A minibinder against a phage tyrosine phosphatase domain

The target is a tyrosine specific protein phosphatases domain-containing protein from unclassified Caudoviricetes, or possibly one domain of it: MQKLIEVHRKRHGISYIPRGYVKDLADGVNIISIVSDGDSRPNFKPEQKVLELTDMMFGLNGEDHQKALAFLDSLNGENVFIHCEMGQQRSKNMARWLQHHRPRYHISRHTTDFCMATLVR

Our starting design is a 70-residue minibinder: MSPKEIKEIKKKIIEYVAILDEISDEILKIVEDVEDKGSISPEDQKLLKEYKKEFDYYEREVIRLMRLLQ

Predicted complex (target, then binder):
């Protein structure tokens, strides 16, 4: 399942995914990476545009939110994937915050549902 | 590992993920409130620190449990 997630049909898409699925993203996609201190950094592909954020303190560091918003704006409506370790908390909150401030975007839960379905089965 | 043991581990993961979801929702509410006020109160700082501590604990436990299922 290389290139499991490809958002070629839509623009202004925000997806959140677990770190373990980053390797399946196509080259050239846009990524916001949220990695806590001590956690493994994903291996990004050479044409991927990546914003790396470290251990967001959820509201104690508004700088990270503003960096993410500026990064999103720089993508000119292209889709973005946001990851954290499990793809359900930090990346989901970032996706919700970004969508709140840029309502034109829509949030996809496709990859997160895929991960939870694997765990429950 | 037995099917019973696997089932109990999955049940615990589901419980802890629900706790993590609840914590993250509360953190987002605080973040939005702080954004509206333009500043963070000492009470909010303390609450965020406590939520971060709980979040880190349950997240590490979920990761550990998931590795047991691999």
């Amino acid at each position: 399942m290389q290139k499991l997630i490809e958002v070629h049909r839509k623009r202004h898409g925000i997806s959140y995914i677990p770190r373990g699925y980053v390797k399946d993203l196509a080259d050239g996609v846009n990524i916001i990476s949220i990695v806590s201190d001590g956690d493994s950094r994903p291996n990004f592909k050479p044409e991927q545009k990546v914003l790396e954020l470290t251990d967001m303190m959820f509201g104690l560091n508004g700088e990270d939110h503003q960096k993410a918003l500026a990064f999103l704006d720089s993508l000119n409506g292209e889709n973005v994937f946001i990851h954290c370790e499990m793809g359900q908390q930090r990346s989901k909150n970032m996706a919700r915050w970004l969508q709140h401030h840029r309502p034109r975007y829509h949030i996809s839960r496709h990859t997160t549902d895929f991960c939870m379905a694997t765990l429950v089965r | 590992m037995s099917p019973k043991e696997i089932k109990e581990i999955k049940k615990k993961i589901i419980e802890y993920v629900a706790i993590l979801d609840e914590i993250s929702d509360e953190i987002l509410k605080i973040v939005e409130d702080v954004e509206d006020k333009g500043s963070i109160s000492p009470e909010d700082q303390k609450l965020l620190k406590e939520y971060k501590k709980e979040f880190d604990y349950y997240e590490r436990e979920v990761i550990r449990l998931m590795r047991l299922l691999q």

Its two helices cover a site made of target loops and helices. Met57, Phe58 and Leu60 offer one hydrophobic patch, and Met86 another. Gln89, Arg90, Lys92 and Asn93 form a polar centre, and Arg96, Trp97, His100 and His101 continue along a helix. Every structure and binding effect here is computed, not measured. We compare each mutant with the parent, meaning the best design so far, and substitutions are always in the binder.

1. We assess valine 17 to asparagine, leucine 28 to phenylalanine and methionine 66 to phenylalanine; the mutant is predicted to outperform the parent. The binder shifts, and on its first helix Asn17 hydrogen bonds to target Gln89, which valine only grazed. Phe28 keeps target Arg96 and trades Asn93 for Phe58 and Trp97, plausible partners for an aromatic ring. On the second helix, Phe66 reaches target Met86 as well as Leu119. We cannot divide the credit, and all three carry forward.

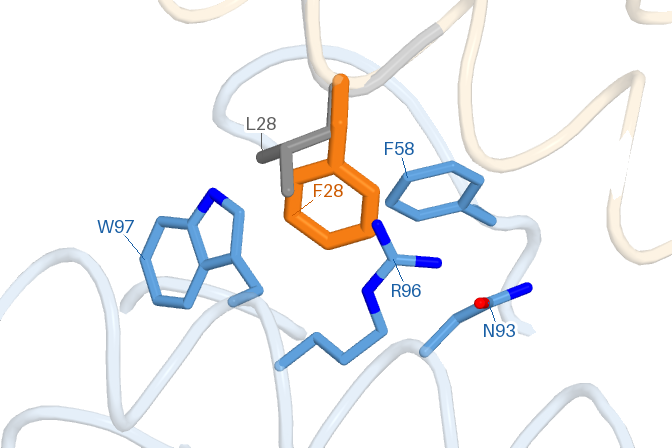
Leucine 28 to phenylalanine near target Phe58, Arg96 and Trp97, with the old binder overlaid on the new pose: old side chain gray, new orange, target blue. Each close-up shows one of several predicted models, with close polar atoms joined by dashes; the text goes by what most predictions agree on, which may be fewer bonds.

2. My guess, from the modelling, is that isoleucine 27 to arginine, phenylalanine 28 to glutamate and leucine 48 to threonine greatly weaken binding. No reliable complex emerges. In the parent, these positions cover target Phe58, Trp97 and Leu60, so the likely problem is charged and polar groups facing a greasy surface.

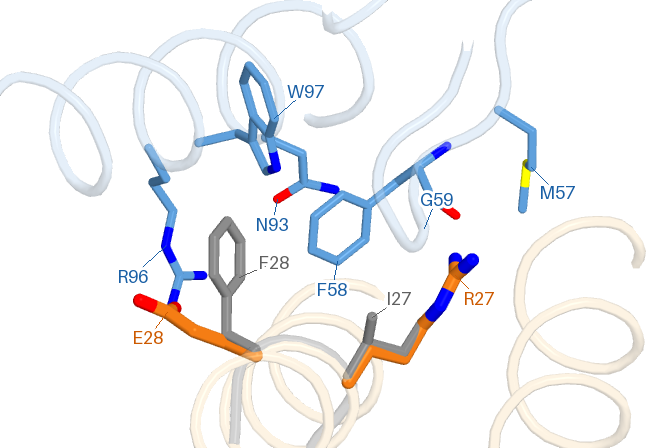
Isoleucine 27 to arginine and phenylalanine 28 to glutamate, on the parent's pose, near target Phe58 and Trp97.

3. Here asparagine 17 to glutamine, glutamate 35 to glutamine and phenylalanine 66 to serine sharply lower predicted binding. The binder's placement becomes uncertain, so we reason from the parent. A longer amide may miss target Gln89, position 35 loses its charge beside target His100 and His101, and serine is probably too small to cover target Met86 and Leu119.

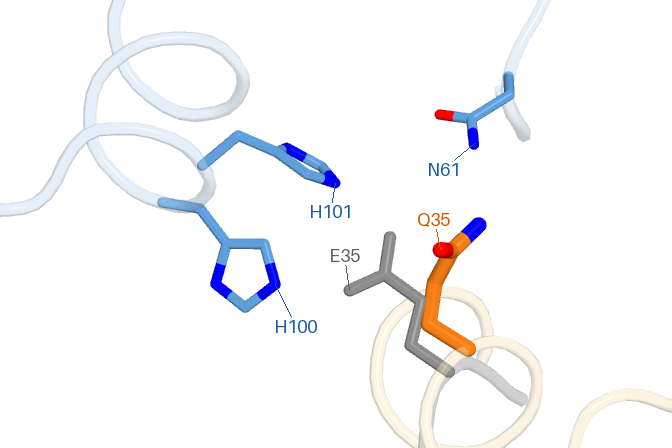
Glutamate 35 to glutamine, on the parent's pose, near target His100 and His101.

4. When introduced into this binder, glutamate 35 to alanine and arginine 67 to glutamine are expected to impair binding severely. Again there is no dependable structure. The parent's Glu35 hydrogen bonds to target His100 and His101, while its Arg67 forms salt bridges with target Asp39 and Glu85. The pair may hold down opposite ends of the interface.

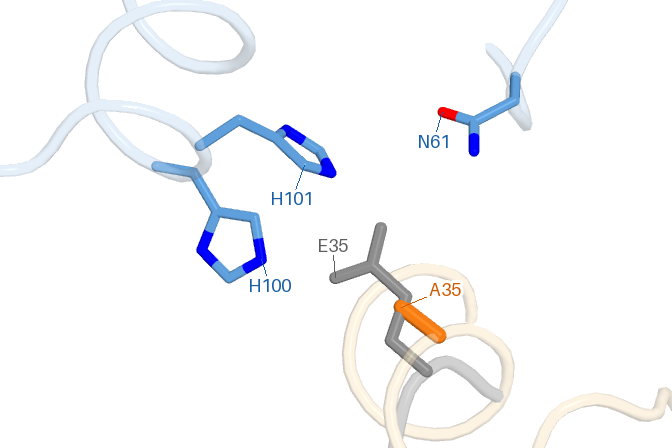
Glutamate 35 to alanine, on the parent's pose, near target His100 and His101.

5. Glutamate 59 to asparagine with valine 62 to phenylalanine: a worse binder, by prediction. On the second helix, Asn59 still touches target Arg90, but the salt bridge is gone. Phe62 extends beyond target Met86 to Gln88 and Gln89. Perhaps asparagine offers too little in return for the lost charge, or the ring crowds its polar neighbours.

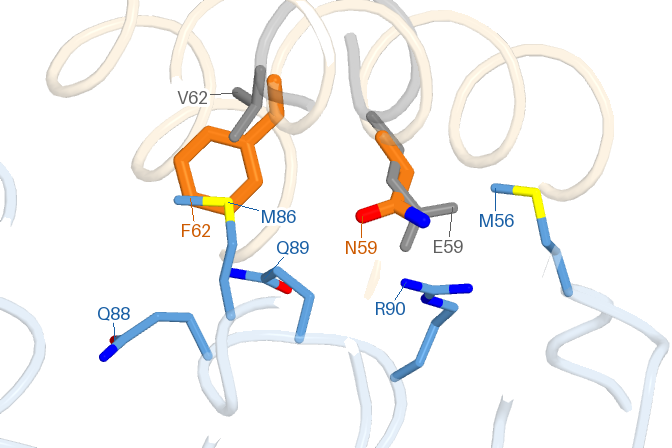
Glutamate 59 to asparagine and valine 62 to phenylalanine near target Met86, Gln89 and Arg90.

6. We assess leucine 20 to glutamate and aspartate 21 to tyrosine; the mutant is predicted to fall far below the parent. It cannot be placed with confidence. In the parent, Leu20 rests against target Gln89, while Asp21 hydrogen bonds to that glutamine and pairs with target Lys92. Moving the acid one position and adding a bulky ring probably disrupts both roles.

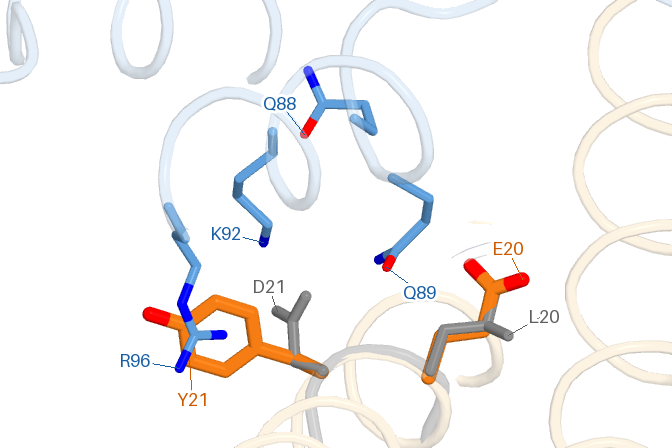
Leucine 20 to glutamate and aspartate 21 to tyrosine, on the parent's pose, near target Gln89 and Lys92.

7. My expectation is that isoleucine 14 to asparagine and aspartate 25 to asparagine weaken binding. Position 14 loses only a glancing touch on target Met116 and Val120. Position 25 exchanges its salt bridge with target Arg96 for a hydrogen bond. That suggests the charge matters, although the two substitutions are not separated.

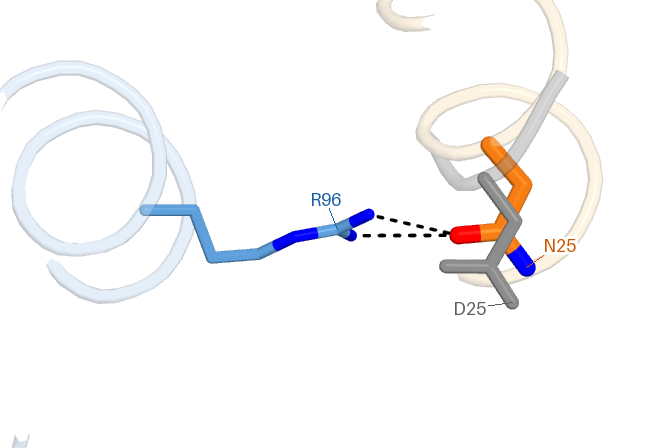
Aspartate 25 to asparagine beside target Arg96.

8. Here asparagine 17 to tyrosine, valine 31 to asparagine and glutamate 35 to histidine lower computed binding. Tyr17 lies against target Gln88 and Leu119, giving up the hydrogen bonds to Gln89. Asn31 makes only faint contacts, and His35 finds target Gln66, Trp97 and His101. The binder shifts, its Phe28 leaving target Phe58 and its Val62 leaving target Met86. Those losses apparently outweigh the gains.

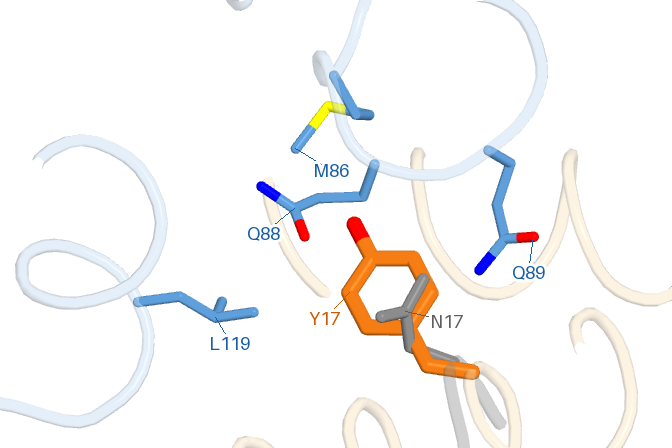
Asparagine 17 to tyrosine near target Gln88, Gln89 and Leu119.

9. When introduced together, leucine 20 to methionine and glutamate 59 to phenylalanine greatly impair predicted binding. The parent's Leu20 leans on target Gln89, and its Glu59 pairs with target Arg90, so both substitutions touch the polar centre. With no trustworthy complex to inspect, we cannot say whether the more flexible chain, the ring or their combination is responsible.

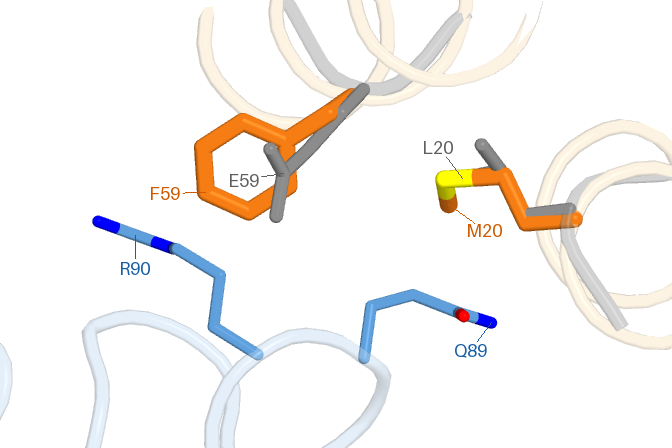
Leucine 20 to methionine and glutamate 59 to phenylalanine, on the parent's pose, near target Gln89 and Arg90.

10. Asparagine 17 to glutamate with lysine 52 to arginine: a worse binder in the model. Glu17 touches target Gln88 and still hydrogen bonds to Gln89, but the backbone hydrogen bond disappears. Arg52 sits against target Met57 as lysine did. The short, neutral amide may fit position 17 better, though contacts with target His100 and Met86 are also lost elsewhere.

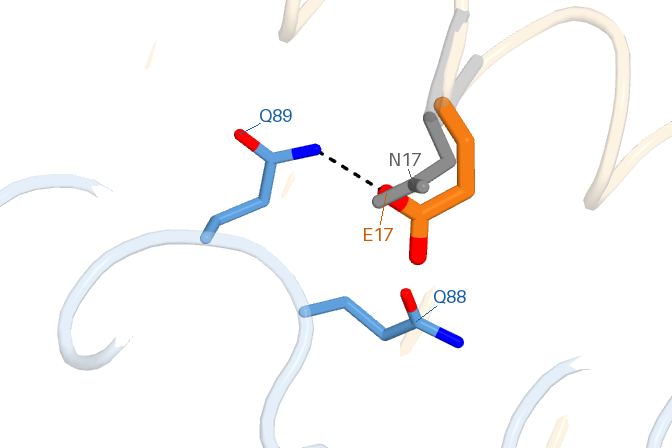
Asparagine 17 to glutamate beside target Gln88 and Gln89.

11. We assess glutamate 32 to phenylalanine and aspartate 56 to tyrosine; the mutant is computed to outperform the parent. Where glutamate rested on target His100, Phe32 covers both His100 and Trp97, and the binder's Glu35 moves a hydrogen bond from that histidine to the tryptophan. Tyr56 just brushes target Met57, where aspartate had no lasting contact. Aromatic packing at position 32 seems the likelier contributor, but it is not isolated. Both substitutions join the parent.

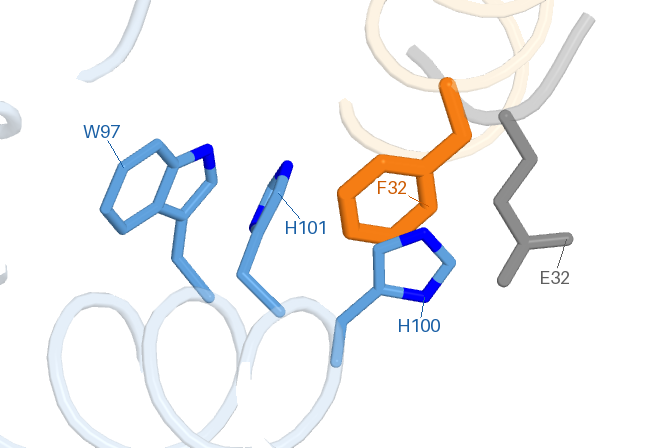
Glutamate 32 to phenylalanine near target Trp97, His100 and His101.

12. My reading of the prediction is that isoleucine 13 to leucine, leucine 20 to tyrosine and isoleucine 27 to leucine greatly weaken binding. Leu13 lets go of target Leu119, while Leu27 stays on target Phe58. Tyr20 still touches target Gln89, but the binder's Asn17 loses both hydrogen bonds to it. The larger ring may be disturbing its neighbour one helical turn away.

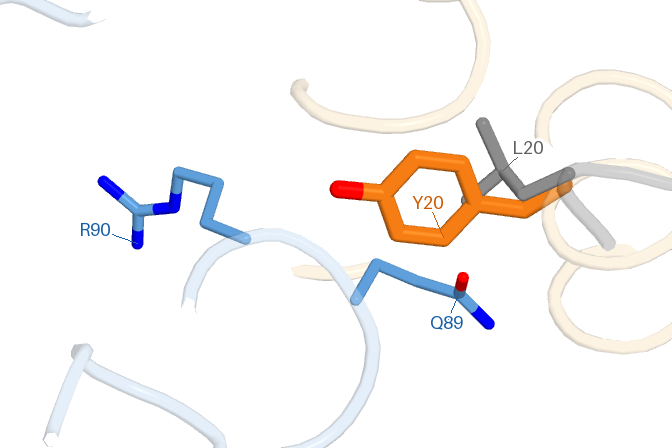
Leucine 20 to tyrosine beside target Gln89 and Arg90.

13. Here leucine 48 to isoleucine and lysine 52 to threonine keep predicted binding about steady. Ile48 preserves the hydrophobic contact with target Leu60, and position 52 only skims the target's Met57 loop with either side chain. This stretch of the second helix seems to tolerate modest changes. We keep the parent.

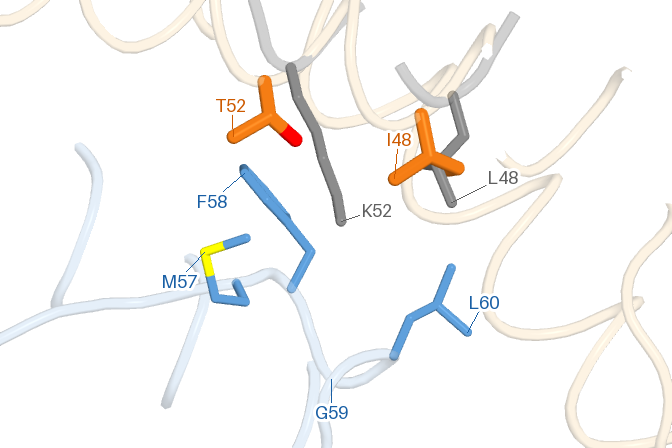
Leucine 48 to isoleucine and lysine 52 to threonine near target Met57 and Leu60.

14. When introduced into this binder, isoleucine 13 to methionine, serine 24 to tyrosine and phenylalanine 32 to asparagine impair modelled binding. Met13 moves from target Leu119 to Met116 and Val120. Tyr24 replaces a hydrogen bond to target Asn93 with packing against Phe58, Asn93 and Arg96. The binder's Phe28 loses the first two of those partners, so the rings may compete for space. Asn32 hydrogen bonds to target His100 but no longer covers Trp97.

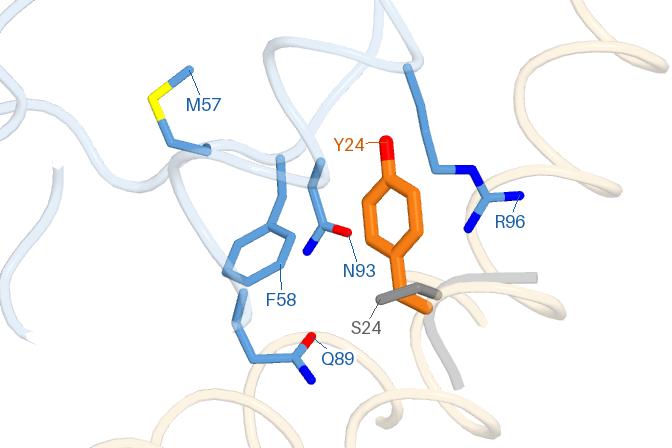
Serine 24 to tyrosine near target Phe58, Asn93 and Arg96.

15. Phenylalanine 55 to tyrosine with glutamate 59 to phenylalanine: a better predicted binder. Once barely engaged, position 55 now hydrogen bonds to target Gln89 and Asn93 and lies against Met57 and Phe58, a setting that suits a ring with a hydroxyl. Phe59 gives up the salt bridge but spreads across target Met57, Met86, Gln89 and Arg90. Such packing may repay the lost charge as asparagine could not. Phe59 also appears in mutant 9, so its companions evidently matter. Both substitutions carry forward.

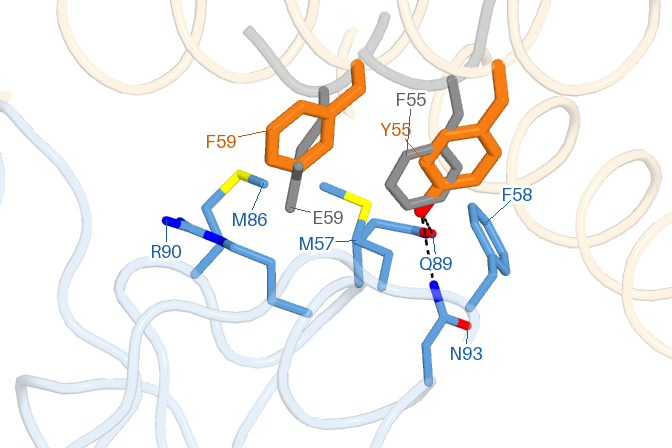
Phenylalanine 55 to tyrosine and glutamate 59 to phenylalanine near target Met57, Gln89, Arg90 and Asn93.

16. We assess phenylalanine 28 to arginine and arginine 67 to asparagine; the mutant is predicted to underperform the parent by a wide margin. No convincing arrangement is found. Arg28 would put a positive charge beside target Arg96, where a ring had nestled against Phe58 and Trp97. Asn67 cannot maintain the salt bridge to target Asp39. Either could contribute.

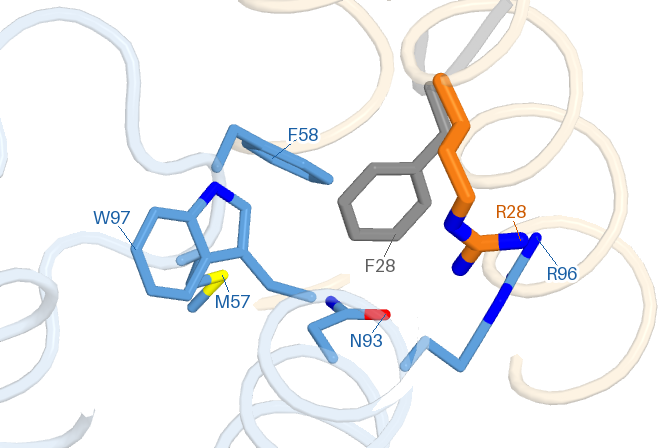
Phenylalanine 28 to arginine, on the parent's pose, near target Phe58, Arg96 and Trp97.

17. My guess, following the computation, is that tyrosine 55 to serine and isoleucine 63 to tryptophan weaken binding drastically. Serine retains a hydroxyl but apparently lacks the reach: the bonds to target Gln89 and Asn93 vanish, along with most of the packing. Position 63 moves from target Met86 to Glu85, probably a poorer partner for a large ring.

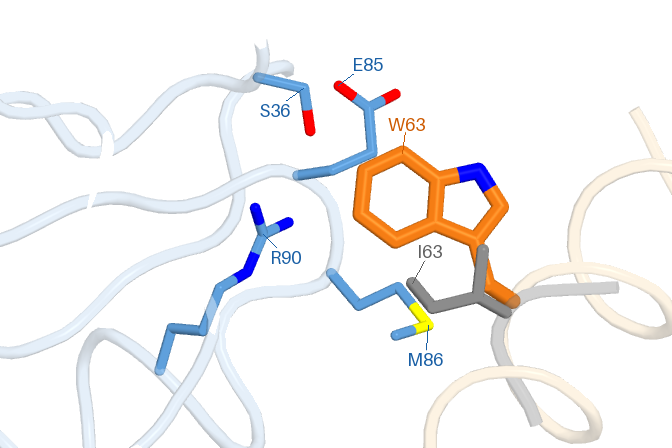
Isoleucine 63 to tryptophan near target Glu85, Met86 and Arg90.

18. Here aspartate 33 to lysine, glutamine 45 to alanine and isoleucine 63 to glutamate leave computed binding roughly unchanged. Positions 33 and 45 have no persistent target contact before or after. Glu63 trades packing against target Met86 for a salt bridge to Arg90, but also approaches the target's negatively charged Asp39. These effects may cancel, and the parent stays.

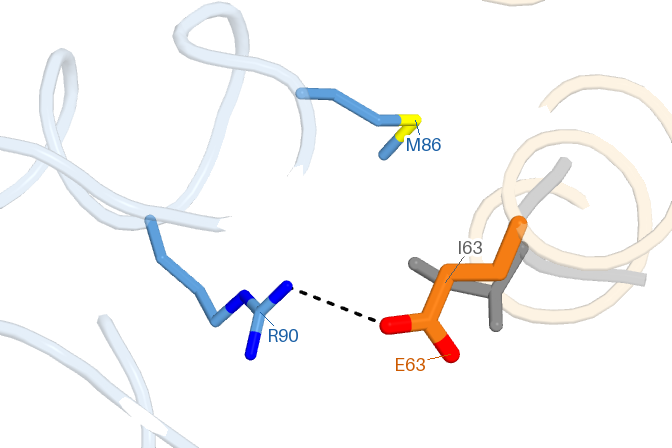
Isoleucine 63 to glutamate beside target Met86 and Arg90.

The best design overall is mutant 15, which includes the substitutions from mutants 1 and 11. Its interface is modelled with confidence, and it is predicted to bind far better than the start.

Its sequence is: MSPKEIKEIKKKIIEYNAILDEISDEIFKIVFDVEDKGSISPEDQKLLKEYKKEYYYYFREVIRLFRLLQ

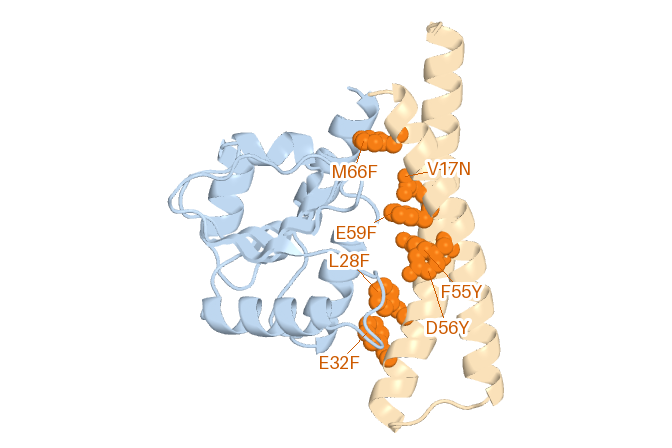
The final complex, with the target pale blue, the binder pale orange and side chains that differ from the start as orange spheres.

So what does this target want? The predictions favor aromatic rings over its exposed hydrophobic surfaces: binder Phe28 and Phe32 around target Trp97, and binder Phe59 and Phe66 around target Met86. At the polar centre, they favor hydrogen bonding groups of suitable length, with binder Asn17, Asp21 and Tyr55 all meeting target Gln89 and binder Leu20 packed alongside. They also favor keeping the binder's charges, with Asp21, Asp25, Glu35 and Arg67 facing target Lys92, Arg96, His101 and Asp39 respectively.

The predictions argue against a charge at binder position 28, a replacement for Leu20, longer side chains at 17, a bulky ring at 24, and serine at 55 or 66. Positions 33, 45, 48 and 52 appear more forgiving. Because every mutant combines substitutions, each of these preferences remains an inference.